Biochemist: What is the starting design, and how does it sit? The target is a polyketide cyclase/dehydrase/lipid transport protein from Rarobacter, possibly just one domain, and the binder is a 76-residue minibinder.

Target: MAKFDQIETGLEPLAARDAIHDYLWGQGWTVTQNGPWEADVERGSLGATALLGPFAGAGKHHVKFRMQVFATPGGVAAVRFQRFTGGDIGNKGAGRAAEIFAETVTEIAKQFGA

Starting binder: SNEEILREIAELLRTDPEARRIGERSRERLRRHPSRELLEEFSSDYFSVLRAGAEEPPVFDYRAFDYEALRRLILQ

Predicted starting complex, target first:
């Protein structure tokens, strides 16, 4: 199941950070900065995901990942995404959480990717 | 530089309790299921420790990073 991904953006680090945070906020994610270049990104309900699995509403699947912003030698940002999977064992919605993660990273890559 | 990053990770594994905990967990997981993807994941864990609170974004040449050197460092 998808757990890690990385994109190279066409934006400088500050612009990439802000644009991706704004996108995620607009999509209903809670973005909690751990520092200037790292944030935890979360949505949904762990209880609902554990009980209902794939039948939980789209915004109710618990998905949590970390994003980290790096500068590349060329000056544009690369962004790493790492999904938190500590609740996957015995969780009926774990497959859907991995799909939502992968879809989210794909959309970020489409909008902000080089 | 990527070599500098590897030196920083090695120093953290020696001196920082959180980095040592990550290193112990990484070692266990790598022995069970060695993979490149796992090494990429763990390099991100070390960046969380190394660059927490950094004002400037870390410079990282992810295409040239020597993941085999990282593996050897974790497994030693």
């Amino acid at each position: 199941m998808a757990k890690f991904d990385q994109i190279e953006t066409g934006l400088e680090p500050l612009a990439a950070r802000d644009a991706i945070h704004d996108y995620l906020w607009g999509q209903g994610w809670t973005v909690t900065q751990n520092g200037p270049w790292e944030a935890d990104v979360e949505r949904g309900s762990l209880g609902a995901t554990a009980l209902l699995g794939p039948f939980a509403g789209a915004g109710k699947h618990h998905v949590k990942f970390r994003m980290q912003v790096f500068a590349t030698p060329g000056g544009v940002a690369a962004v790493r995404f790492q999904r938190f999977t500590g609740g996957d064992i015995g969780n009926k919605g774990a497959g859907r959480a991995a799909e939502i993660f992968a879809e989210t990273v794909t959309e970020i890559a489409k909008q902000f990717g080089a | 530089s990527n070599e500098e990053i590897l030196r920083e990770i090695a120093e953290l594994l020696r001196t920082d309790p959180e980095a040592r905990r990550i290193g112990e967990r990484s070692r266990e997981r790598l022995r069970r299921h060695p993979s490149r993807e796992l090494l990429e994941e763990f390099s991100s864990d070390y960046f969380s420790v190394l660059r927490a609170g950094a004002e400037e974004p870390p410079v990282f040449d992810y295409r040239a990073f020597d993941y085999e050197a990282l593996r050897r460092l974790i497994l030693q």

Structural biologist: All structures and outcomes here are computed predictions, not measurements. The binder's third helix lies across the target's strands, near Arg66, Gln68, Phe70 and Arg80. The following loop runs past the target's Trp37 and pairs backbones with its Ala71, and the fourth helix reaches its Arg80.

Biochemist: What does E55R do in the binder's loop?

Structural biologist: It is predicted to be harmful. Arginine keeps glutamate's backbone hydrogen bond to the target's Trp37, but the binder's Glu41 loses its links to target Lys3 and Gln82. The local contacts don't explain that.

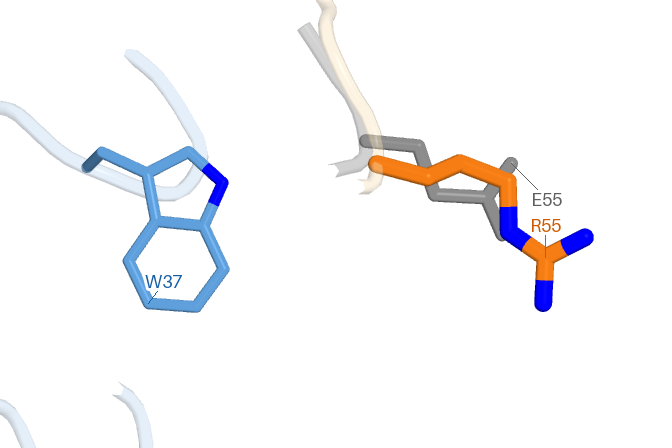
E55R beside the target's Trp37, with the old side chain gray, the new one orange and target residues blue. Each close-up shows one of several predicted models, with close polar atoms joined by dashes; a bond that most other predictions lack is treated as absent in the text.

Biochemist: And A54L, next door?

Structural biologist: That change is predicted to be very harmful. Ala54 makes a backbone hydrogen bond to the target's Trp37, whereas the leucine mutant cannot be placed reliably on the target. The loop may lack room for a branched side chain.

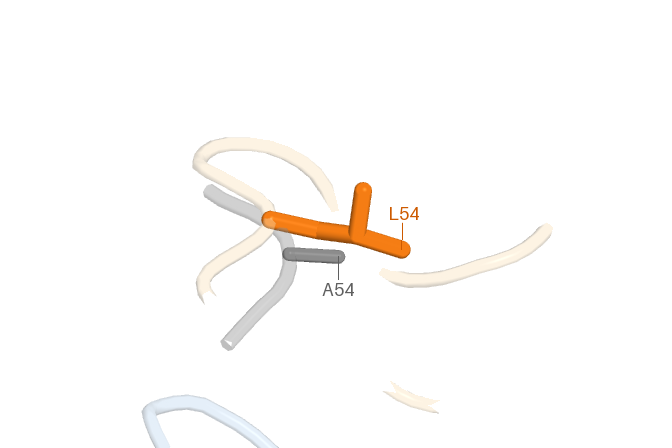
A54L, with no target residue near enough to draw.

Biochemist: How about R51M+E55P, in the third helix and the loop?

Structural biologist: Together they are predicted to be helpful. Arg51 has no consistent partner, but methionine nestles against the target's Trp37, Gln68 and Phe70, a largely aromatic patch that plausibly suits a flexible, nonpolar chain. Pro55 only grazes Trp37, without the backbone bond. Neither change can take sole credit. This mutant becomes the template, the design that further changes build on.

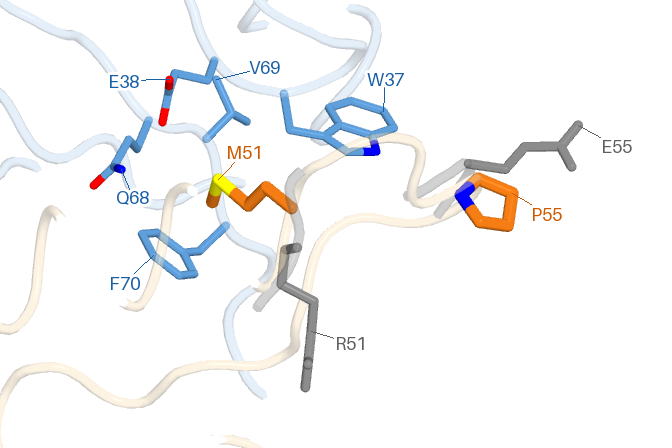
R51M+E55P near the target's Trp37, Gln68 and Phe70.

Biochemist: What about E40L, earlier in that helix?

Structural biologist: Helpful, the prediction says, so it joins the template. Both side chains rest against the target's Phe4, but leucine probably suits that ring better than a carboxylate does. The gain comes despite a lost hydrogen bond between the binder's Ser44 and target Gln68.

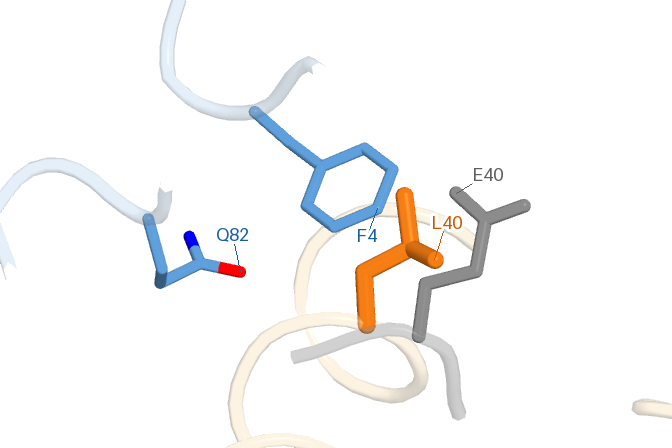
E40L with the target's Phe4 and Gln82.

Biochemist: Does Y67E matter, in the fourth helix?

Structural biologist: It is predicted to be harmful. Tyrosine hydrogen-bonds to the target's Arg80, while glutamate finds no lasting contact. Its charge looks complementary, but it may be too short.

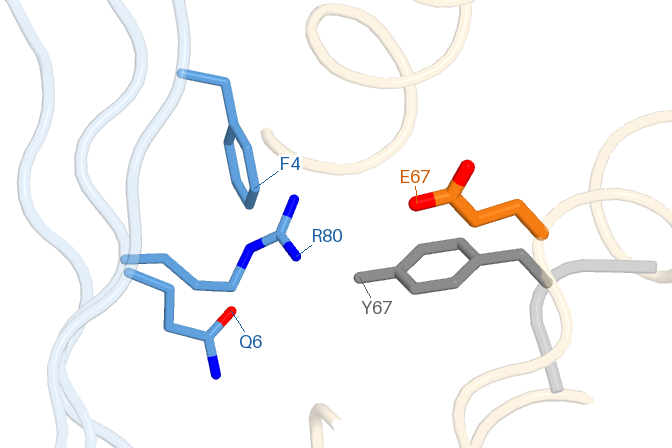
Y67E near the target's Phe4, Gln6 and Arg80.

Biochemist: And D45E, in the third helix?

Structural biologist: This one is predicted to be harmless, though no gain, so aspartate stays. The longer glutamate gives up the salt bridge to the target's Arg66, and the binder's Ser44 also loses its bond there. Those links appear dispensable.

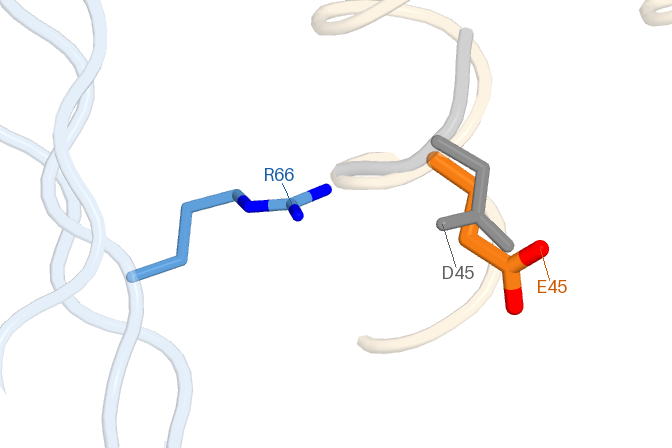
D45E beside the target's Arg66.

Biochemist: What happens with Y62L, in the loop?

Structural biologist: The swap is predicted to be helpful and is carried forward. Tyrosine lies against the target's Gln6, Glu8 and Ala78. Leucine leaves Glu8, keeps the other two, reaches Phe70 and Arg80, and adds a backbone hydrogen bond to Gln6. The smaller, branched chain seems to settle further between these strand residues.

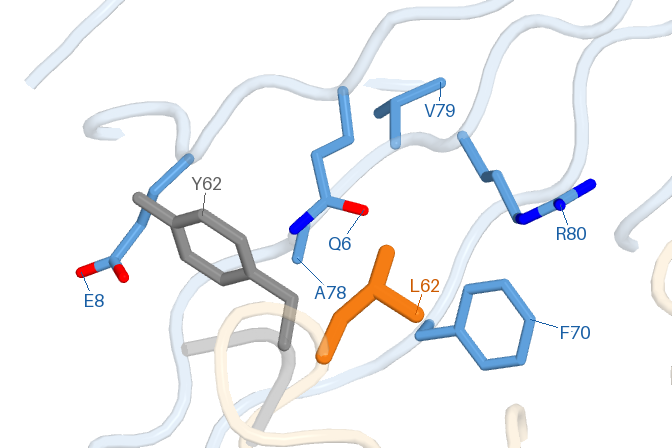
Y62L among the target's Gln6, Glu8, Phe70, Ala78 and Arg80.

Biochemist: How does Y67E fare on this template?

Structural biologist: Again it is predicted to be harmful. Here tyrosine both hydrogen-bonds to the target's Arg80 and leans against it, and glutamate does neither. Opposite charge apparently cannot replace that fit.

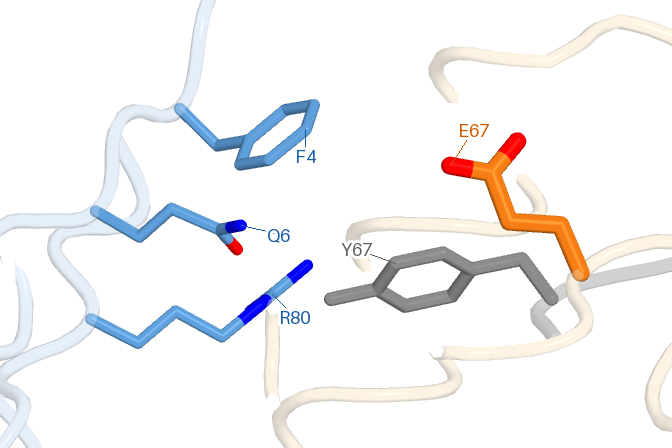
Y67E with the target's Phe4, Gln6 and Arg80.

Biochemist: What of F47M, in the third helix?

Structural biologist: The prediction is that it is very harmful. Phenylalanine spans the target's Phe70 and Arg80, while methionine holds only Phe70. The binder's Leu40 also loses its backbone bond to Arg80, and new hydrogen bonds from its Ser43 and Ser44 don't compensate. A flat ring probably supports the arginine better than a flexible chain.

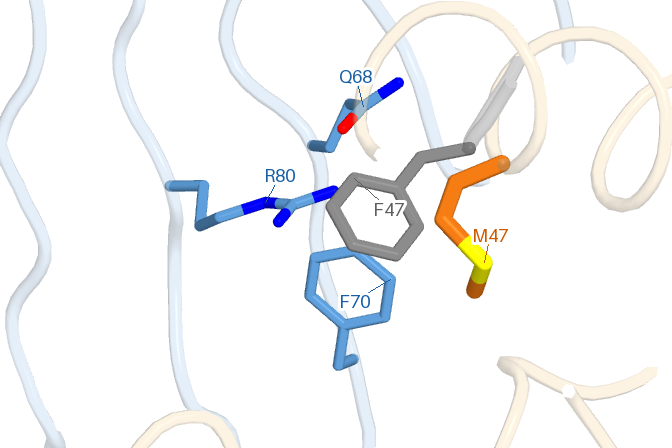
F47M near the target's Gln68, Phe70 and Arg80.

Biochemist: And M51S+L62Y together?

Structural biologist: That pair is predicted to be very harmful. Of methionine's three target partners, serine keeps only Trp37. Tyrosine touches the target's Gln6 and Phe70 but loses Ala78, Arg80 and the backbone bond. Both sites lose contact, so the blame can't be divided, although the earlier single change also favors Leu62.

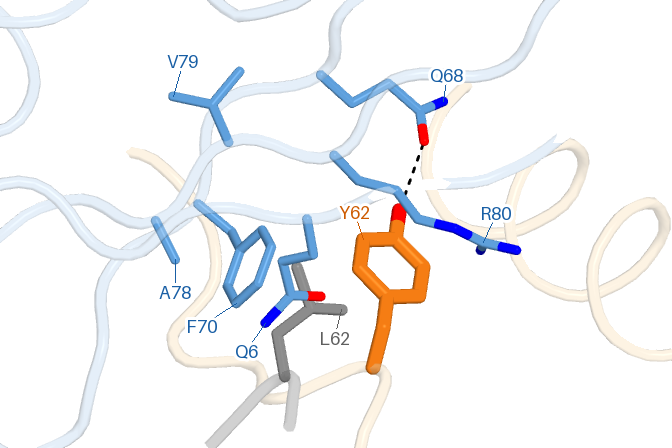
L62Y among the target's Gln6, Phe70, Ala78 and Arg80.

Biochemist: What does D45E do now?

Structural biologist: It is once more predicted to be harmless, and is not kept. Aspartate's salt bridge to the target's Arg66 disappears with nothing in its place, suggesting that it contributes little.

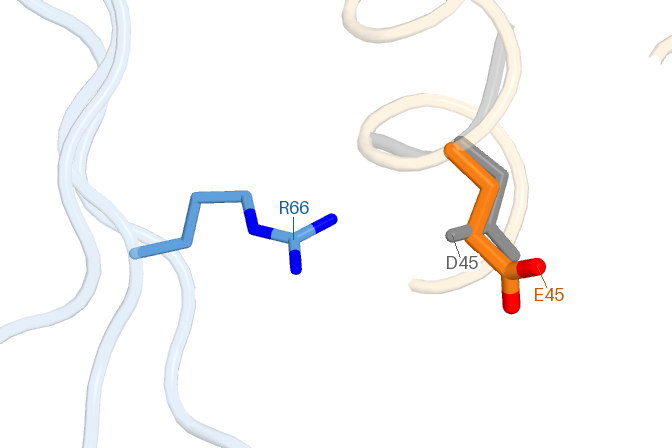
D45E next to the target's Arg66.

Biochemist: How about E37Q+M51Y, both in the third helix?

Structural biologist: The combination is predicted to be harmful. The binder's Gln37 still touches target Lys3 but cannot form glutamate's salt bridge. Tyr51 keeps the target's Phe70 and loses Trp37 and Gln68, while the binder's Ser48 loses bonds to Arg66 and Gln68. A rigid ring may fit poorly, but the lost charge could also matter.

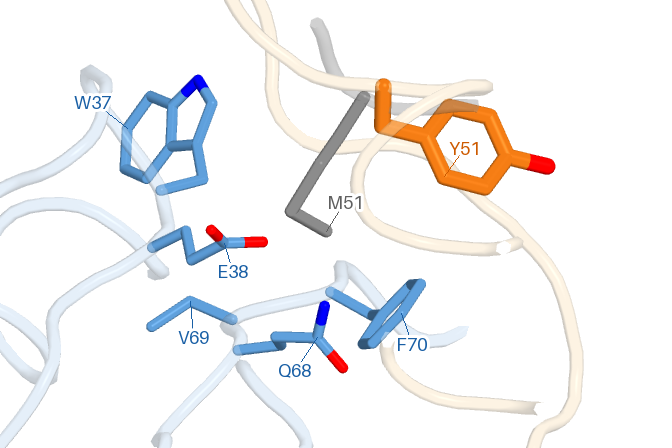
M51Y near the target's Trp37, Gln68 and Phe70.

Biochemist: And E41G+V59M, in that helix and the loop?

Structural biologist: They are predicted to be harmless, with no advantage, so the template stands. Glu41 only brushes the target's Gln82, Phe84 and Thr85, and glycine just Gln82. Methionine extends valine's contact with target Ala71 to Thr72 and Pro73. Either both changes matter little, or they cancel.

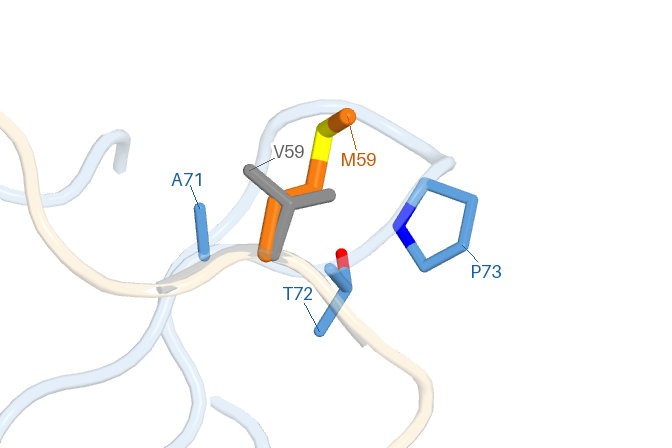
V59M along the target's Ala71, Thr72 and Pro73.

Biochemist: What about Y46L, in the third helix?

Structural biologist: It is predicted to be helpful, and enters the template. Neither side chain maintains contact with the target, so the effect is presumably indirect. The binder's Ser44 gains backbone and side-chain hydrogen bonds to target Arg66, perhaps because the helix sits differently.

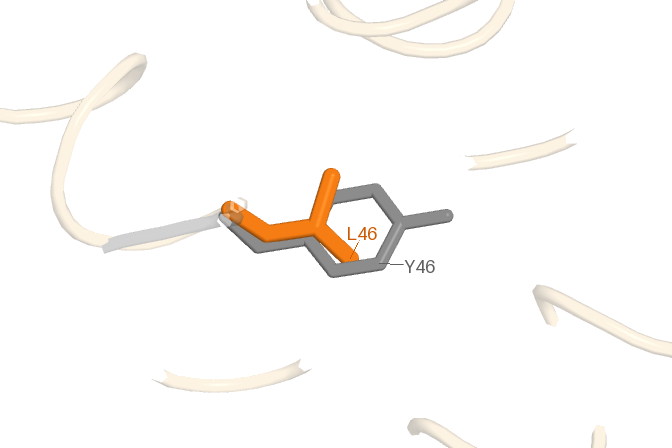
Y46L, with no target residue within drawing range.

Biochemist: And P55F, in the loop?

Structural biologist: Harmless but no better, by the prediction, so proline stays. Proline skims the target's Trp37, while phenylalanine makes a backbone hydrogen bond to it. The ring itself finds no partner, which may be why nothing is gained.

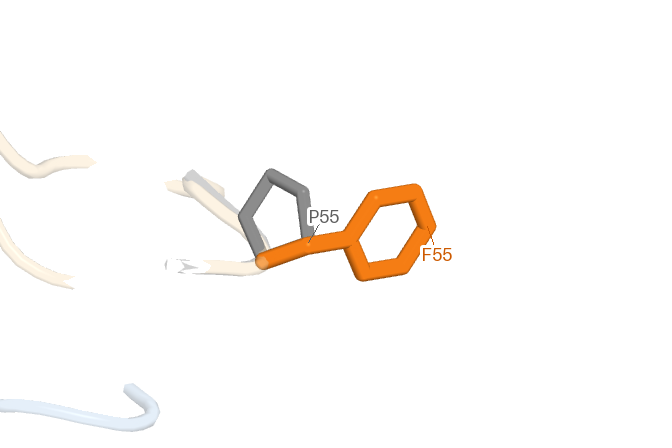
P55F, with no target residue close enough to show.

Biochemist: What does F47Y+P58K do, in the third helix and the loop?

Structural biologist: This mutant is predicted to be harmful and is set aside. Tyr47 still meets the target's Phe70 and Arg80, and Lys58 keeps proline's contact with Phe70 and backbone pairing with Ala71. The contacts don't explain the loss. Burying a hydroxyl or loosening the loop could each be responsible.

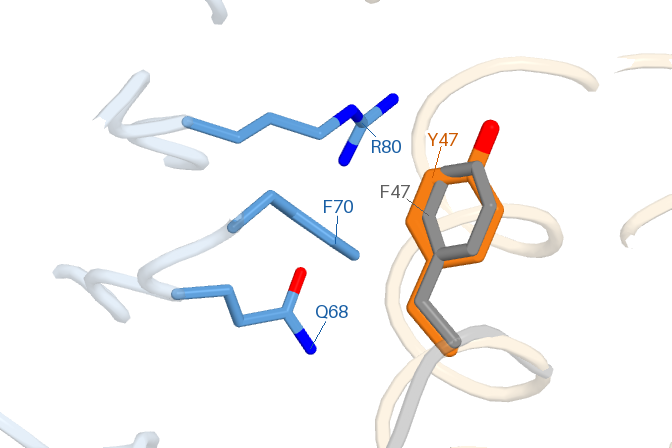
F47Y with the target's Gln68, Phe70 and Arg80.

Biochemist: Which design comes out best overall?

Structural biologist: The template carrying E40L+Y46L+R51M+E55P+Y62L. It is predicted to be far better than the start, with a confidently modelled interface.

Final binder: SNEEILREIAELLRTDPEARRIGERSRERLRRHPSRELLLEFSSDLFSVLMAGAPEPPVFDLRAFDYEALRRLILQ

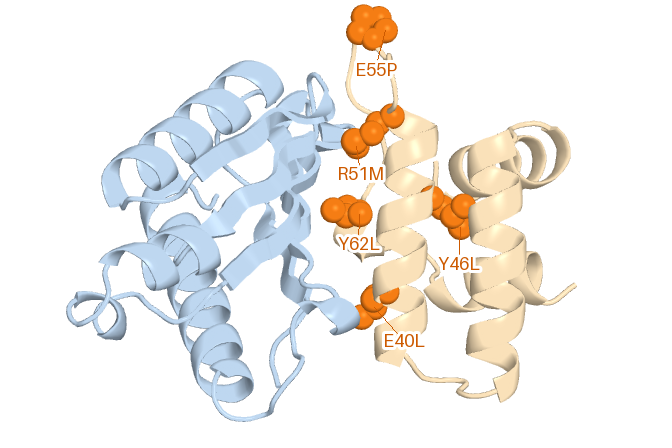
The final complex, with the target pale blue, the binder pale orange and the changed side chains as orange spheres.

Biochemist: So what does this target want from a binder?

Structural biologist: The predictions favor close, nonpolar coverage around the target's Phe70 and Arg80. On the binder, that means phenylalanine at 47 and leucine at 62 touching both, and tyrosine at 67 holding Arg80. They also favor leucine at 40 against the target's Phe4, and leucine at 46, away from the interface. Methionine at 51 covers the target's Trp37, Gln68 and Phe70, though it is only ever varied alongside other changes.

Around these, the binder's Ser44 and Ser48 hydrogen-bond to target Arg66 and Gln68, and its Pro58 and Phe60 pair backbones with target Ala71. None of those four is changed alone, so their individual worth is unknown.

The predictions argue against leucine in place of the small Ala54, methionine at 47, arginine at 55 and glutamate at 67. Snug fit at the main contacts appears to matter more than offering the target's arginines an opposite charge.